Engineer: This antibody Fv covers a largely helical face of a Streptomyces acyl carrier protein, where hydrophobic side chains lie among acidic ones.

The target is: MDARFTALLRPFLKHTGPDDLTLTPDTDLRALGVDSMQAIELLFAVEDTYGITLPDEELNDTTFATAGSLWRVIAAQLPEEAGERTDDGPVPAPGTGADGRATA

The starting binder is: VH: EVQLVESGAEVKKPGSSVKVSCKASGGSISEYYLSWVRQAPGQGLEWMGRIHTLFGTIRYAQKFQGRVTITADESTSTAYMELSSLRSEDTAVYYCARGEDPGAPISFAYWGQGTTVTVSS VL: QSALTQPASVSGSLGQSVTISCTGTSSAFGGYYPVSWYQQHPGKAPNLMIYDTTRASGVSNRFSGSKSGNTASLTISGLQAEDEADYYCSSRKNPTELVFGGGTKLTVL

Folding the sequences together gives this model.
Amino acid sequence: MDARFTALLRPFLKHTGPDDLTLTPDTDLRALGVDSMQAIELLFAVEDTYGITLPDEELNDTTFATAGSLWRVIAAQLPEEAGERTDDGPVPAPGTGADGRATA
Amino acid sequence: EVQLVESGAEVKKPGSSVKVSCKASGGSISEYYLSWVRQAPGQGLEWMGRIHTLFGTIRYAQKFQGRVTITADESTSTAYMELSSLRSEDTAVYYCARGEDPGAPISFAYWGQGTTVTVSS
Amino acid sequence: QSALTQPASVSGSLGQSVTISCTGTSSAFGGYYPVSWYQQHPGKAPNLMIYDTTRASGVSNRFSGSKSGNTASLTISGLQAEDEADYYCSSRKNPTELVFGGGTKLTVL
């Protein structure tokens, strides 16, 4: 799981403060307060952050069970350079694609 | 209890820019989505864009892309919206709005009082 | 791009119920696109009434939200004079943009 995903996930985990929790792929999202409504909000934050749309068939209880299960679905929607011969080229870079151009 | 306090009314000439501020009382803004929404006289609400500093995202409605800049200053808990190349059609009330939950991008539980910007030729 | 369509106006008598519709594109209203409803009185900022189908804190149970297919509905029962206002729906247009409906003016007769 990359650091950007863990930073995104922390605010949704109401059981502990964002800085106190060590996240692993096995982290149980429901046990840490991600109910159905929180899962919808988390979904939108993920899609906004990465500029992706998760397939409807991936929007289920299994996907939102753990941090790892959610990350695997996200990662599958991101462009990949290794082992995949795609001509669709550049990864949407949500952090840079946000274009925080603060020019007057 | 969160309050969003916006800067005062502005009168601008066509072709100039305006920068509206939105200060969150009693809290940080970096952990929340903060949106800007405008309303021209007698018209509906129009979403302009949003920022989430912790997630590192800034998004603009396509209509305003290239003219709007949204920034935030975490040290003062203040967000800013700057609209450039003003025209008479930009005469509106400009609202800042925030979600109730830190990660919620899509509901606006808290609204500023609105900033009237008048563009007169 | 997707748009949210609302009737321009609706009316009802004191004590009656009214329903305001908000219709989007079918894929925009899949099972994961919540619709929010806002009430706005003249000269005031909008006030969140419904997030998806849940009432915002402090909102009267006379207000209820529902969604079926690509249409969301706001129902106001037991109409009171203070319910006279403009009502807006909002939802996602695409992964990064939000959109508001055109607004509905409610007149209480």

Analyst: All structures and binding effects here are computed rather than measured. Numbering is sequential along each chain, without an antibody scheme. Residues marked heavy or light are the binder's, and the rest are the target's.

Engineer: Rate heavy glycine 103 to tyrosine as a first change.

Analyst: Harmful, most likely. This CDR-H3 glycine only grazes target Phe12, Glu41 and Ala45. A ring may be hard to accommodate there, but the variant has no reliable pose to confirm that.

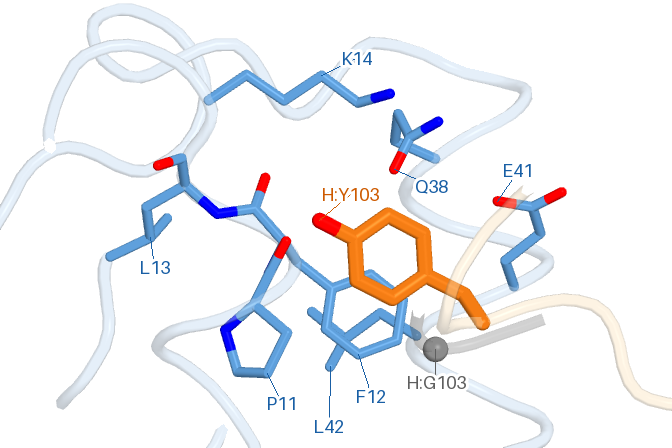
Heavy glycine 103 to tyrosine, overlaid on the earlier pose, with the old residue gray, the new orange, and target residues including Phe12 and Glu41 blue. Only one of the repeated predictions is pictured each time, with dashes for its possible hydrogen bonds; the description keeps to bonds found in a majority of the models.

Engineer: Does combining heavy arginine 59 to tyrosine, heavy aspartate 101 to glycine and light tyrosine 33 to proline improve binding, or is it a liability?

Analyst: It's a predicted liability. Heavy Arg59 forms a salt bridge with target Asp48 and hydrogen-bonds to its backbone, while light Tyr33 rests against Phe44. Losing these may outweigh any relief of repulsion between heavy Asp101 and Glu41, though the pose is uncertain and the changes can't be separated.

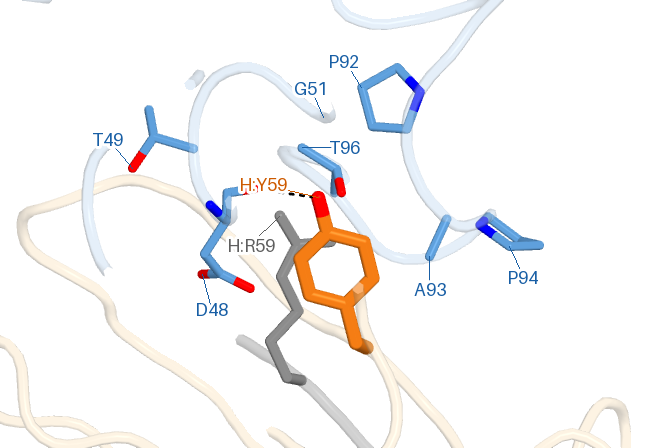
Heavy arginine 59 to tyrosine, with target Asp48, Thr49 and Gly51.

Engineer: Where does light arginine 92 to tyrosine land relative to the current lead?

Analyst: Below it, by prediction. This CDR-L3 arginine lies against target Phe44 and pairs with Glu47. The variant can't be placed confidently, but tyrosine lacks the charge for that pairing.

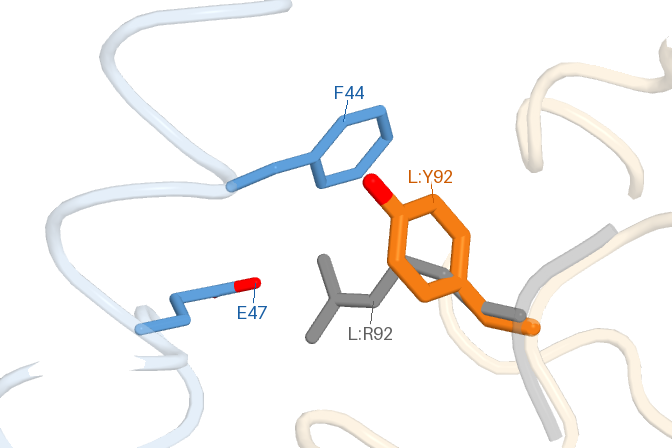
Light arginine 92 to tyrosine, overlaid on the earlier pose, with target Phe44 and Glu47.

Engineer: I need a binder at least as good as the current lead. Do heavy tyrosine 33 to threonine, phenylalanine 55 to valine and isoleucine 106 to leucine together clear that bar?

Analyst: No, they're predicted to fall far short. Heavy Tyr33 hydrogen-bonds to target Asp48, heavy Phe55 covers Leu8 and Pro11, and heavy Ile106 has no consistent contact. Shorter side chains at 33 and 55 may not reach, but no dependable pose emerges and no single change can be blamed.

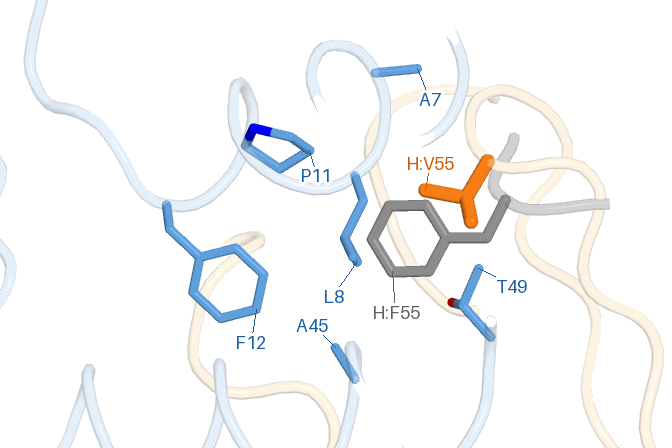
Heavy phenylalanine 55 to valine, with target Leu8, Pro11 and Phe12.

Engineer: Does heavy phenylalanine 55 to tyrosine leave binding intact?

Analyst: Yes, predicted binding is essentially untouched. The CDR-H2 ring still covers target Leu8 and Pro11 and adds a hydrogen bond to the Leu8 backbone. The pose shifts and heavy Tyr33 loses its packing against Asp48, perhaps cancelling the gain. The starting design remains the current lead.

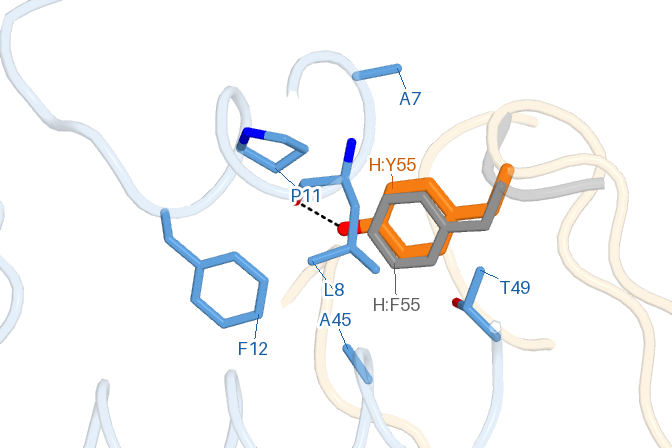
Heavy phenylalanine 55 to tyrosine, with target Leu8 and Pro11.

Engineer: Identify the impact of light proline 34 to isoleucine on binding strength.

Analyst: Predicted strength increases greatly, making this the current lead. The CDR-L1 proline meets only target Phe44, whereas isoleucine also reaches Met37 and Ile40, plausibly burying more of that hydrophobic patch. In the shifted pose, light Tyr32 gains Ile40 and light Asp52 gains Met37, while light Tyr33 leaves Phe44.

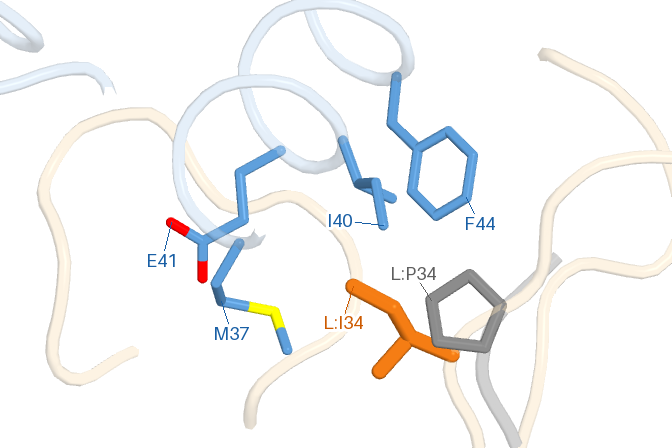
Light proline 34 to isoleucine, with target Met37, Ile40 and Phe44.

Engineer: How would you rate heavy glycine 103 to phenylalanine?

Analyst: Most likely harmful. Where glycine merely brushes the target, the ring presses against Pro11, Phe12 and Glu41. The binder moves, taking heavy Asp101 away from Glu41 but costing heavy Tyr33 its packing on Asp48. As tyrosine also does worse, bulk here may disturb the overall fit.

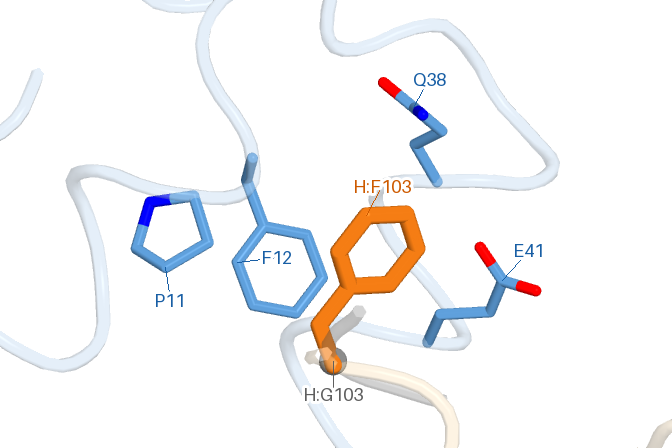
Heavy glycine 103 to phenylalanine, with target Pro11, Phe12 and Glu41.

Engineer: Is heavy isoleucine 106 to leucine an improvement or a liability?

Analyst: Neither; it's predicted to be neutral, and isoleucine stays. In the current lead it touches target Phe44, and the similarly sized leucine does too, although the pose shifts and heavy Tyr33 no longer rests on Asp48.

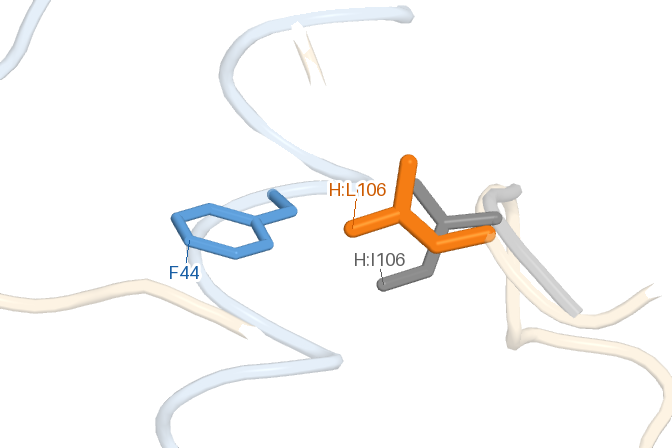
Heavy isoleucine 106 to leucine beside target Phe44, with the old binder overlaid on the new pose.

Engineer: Where does heavy proline 105 to leucine land against the current lead?

Analyst: Above it in the predictions, so it's carried forward. Both residues contact target Phe44. Elsewhere, light Pro95 gains Ile52 and light Thr96 gains Asp48, while packing is lost between heavy Ile106 and Phe44, light Ile34 and Met37, and light Tyr51 and Glu41. Leucine may fit Phe44 better, but this exchange doesn't clearly explain the gain.

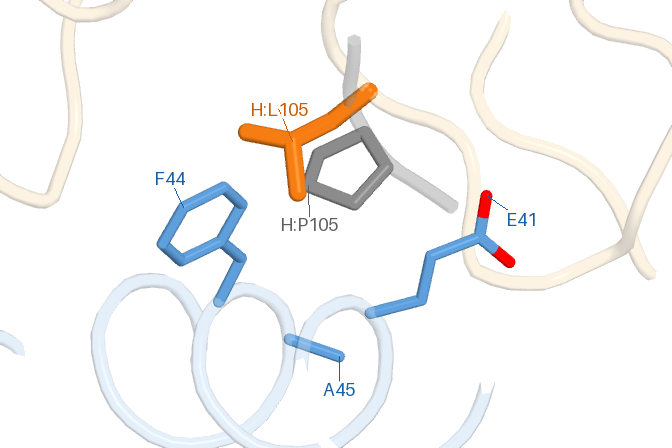
Heavy proline 105 to leucine, with target Glu41, Phe44 and Ala45.

Engineer: Does light arginine 92 to glutamine at least match the current lead?

Analyst: No, it's expected to fall short. Glutamine keeps neither the salt bridge to target Glu47 nor the contact with Phe44. Together with the tyrosine result, that suggests this site favors a long, positive side chain.

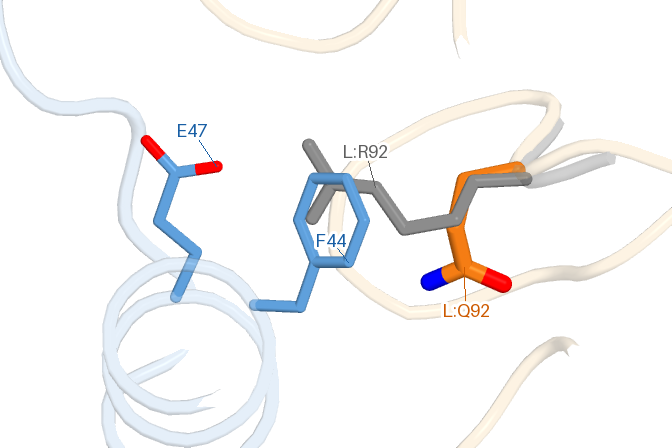
Light arginine 92 to glutamine, with target Phe44 and Glu47.

Engineer: Does binding survive light tyrosine 51 to histidine?

Analyst: Yes, modelled binding is about the same, and tyrosine is retained. This framework residue lies against target Met37 and hydrogen-bonds to Glu41. The smaller histidine only skims them, so those contacts seem to contribute little.

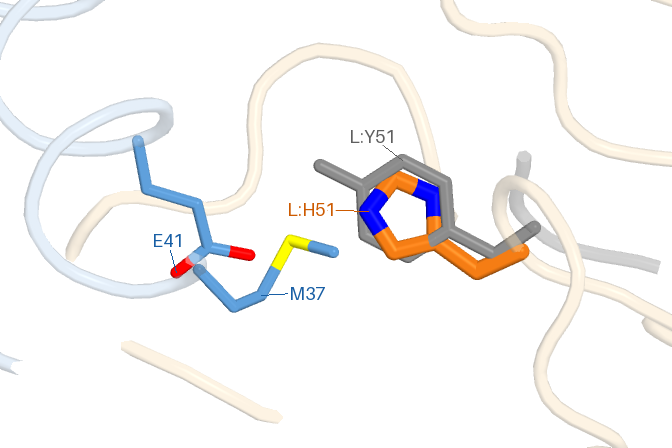
Light tyrosine 51 to histidine, with target Met37 and Glu41.

Engineer: What is the combined impact of heavy leucine 34 to isoleucine, phenylalanine 55 to leucine and leucine 105 to alanine?

Analyst: Computed binding strength drops sharply. Heavy Ala105 loses target Phe44, and heavy Leu55 keeps Leu8 but gives up Pro11 and Phe12. Heavy position 34 has no stable contact either way. As the pose shifts, light Pro95 and Thr96 lose their packing, while heavy Ile106 regains Phe44 and light Tyr51 settles against Glu41. Reduced hydrophobic coverage is a plausible cause, but this round isolates no change.

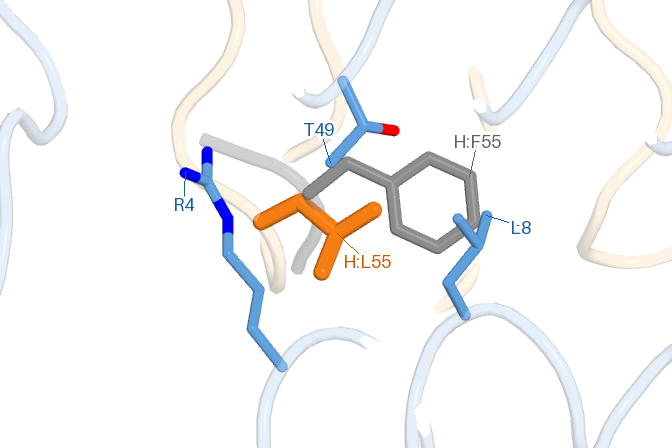
Heavy phenylalanine 55 to leucine near target Arg4, Leu8 and Thr49, with the old binder overlaid on the new pose.

Engineer: Rate heavy leucine 105 to tyrosine.

Analyst: Harmful, the predictions suggest. Tyrosine keeps target Phe44, hydrogen-bonds to its backbone and reaches Asp48, and heavy Ile106 returns to Phe44. However, light Pro95 leaves Ile52 and light Thr96 leaves Asp48, so the larger ring may gain its contacts at CDR-L3's expense.

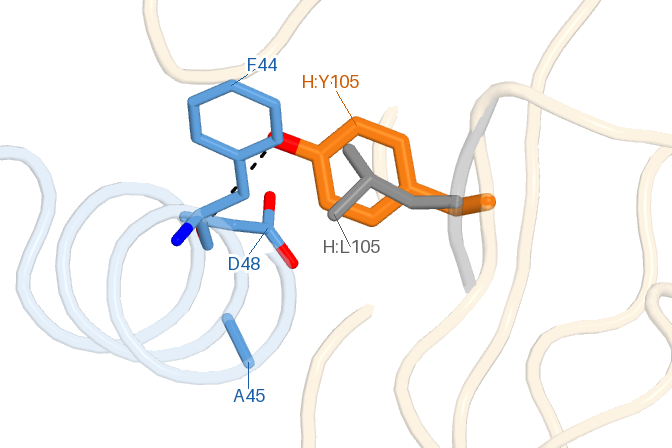
Heavy leucine 105 to tyrosine near target Phe44 and Asp48, with the old binder overlaid on the new pose.

Engineer: Do heavy phenylalanine 55 to leucine, heavy threonine 57 to valine and light glycine 31 to arginine together help or hurt?

Analyst: They improve predicted binding and give us a new current lead. Light Gly31 hardly reaches target Asp56, but arginine forms salt bridges with Glu47 and Asp56, hydrogen-bonds to the Leu54 backbone and leans on Leu59. Heavy Leu55 keeps Leu8, trades Pro11 and Phe12 for Ala7, and bonds through its backbone to Arg4. Heavy Val57 meets Thr49 as threonine does.

The shifted pose brings light Ile34 and Asp52 onto Met37 and light Tyr51 against Glu41. It costs the hydrogen bond from heavy Tyr33 to Asp48 and the packing of light Pro95 on Ile52 and light Thr96 on Asp48. Charge pairing is an appealing explanation, but the credit belongs to the set.

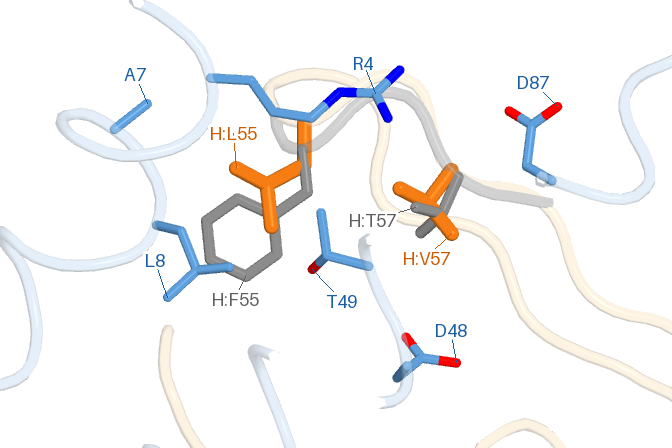
Heavy phenylalanine 55 to leucine and threonine 57 to valine near target Arg4, Ala7, Leu8 and Thr49, with the old binder overlaid on the new pose.

Engineer: Where does heavy leucine 55 to tyrosine land relative to that design?

Analyst: Below it, as modelled. Tyrosine keeps target Arg4 and Leu8 and adds a hydrogen bond to the Leu8 backbone, but loses Ala7. The pose shifts, and heavy Tyr33 regains Asp48. The contacts don't readily explain the decline.

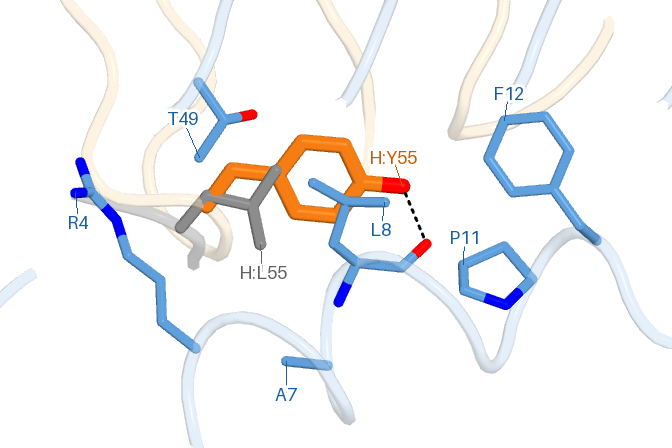
Heavy leucine 55 to tyrosine, with target Arg4, Ala7 and Leu8.

Engineer: Which design is best overall?

Analyst: The one carrying heavy Leu55, Val57 and Leu105 with light Arg31 and Ile34. It's predicted to bind far better than the start, with a confidently modelled interface.

Its sequence is: VH: EVQLVESGAEVKKPGSSVKVSCKASGGSISEYYLSWVRQAPGQGLEWMGRIHTLLGVIRYAQKFQGRVTITADESTSTAYMELSSLRSEDTAVYYCARGEDPGALISFAYWGQGTTVTVSS VL: QSALTQPASVSGSLGQSVTISCTGTSSAFGRYYIVSWYQQHPGKAPNLMIYDTTRASGVSNRFSGSKSGNTASLTISGLQAEDEADYYCSSRKNPTELVFGGGTKLTVL

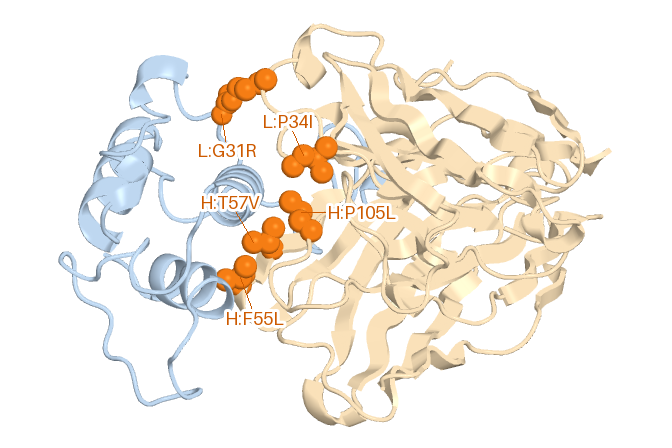
The final complex, with the target pale blue, the binder pale orange and side chains that differ from the start as orange spheres.

Engineer: What does this target want from a binder?

Analyst: The predictions favor hydrophobic coverage of target Phe44 and nearby Met37 and Ile40. Aliphatic side chains at light 34 and heavy 105 have the clearest support, with light Tyr32 and heavy isoleucine or leucine at 106 alongside. Around that patch they favor arginines facing acids: light Arg92 at Glu47 and, on evidence from combined changes only, light Arg31 at Glu47 and Asp56 and heavy Arg59 at Asp48. Heavy Arg50 also pairs with Asp48. Near Ala7 and Leu8, the final design prefers leucine to tyrosine at heavy 55.

They disfavor aromatic rings at heavy 103, tyrosine at heavy 105, removing the charge at light 92, and shrinking several contact residues at once. An added hydrogen bond does not by itself ensure better predicted binding.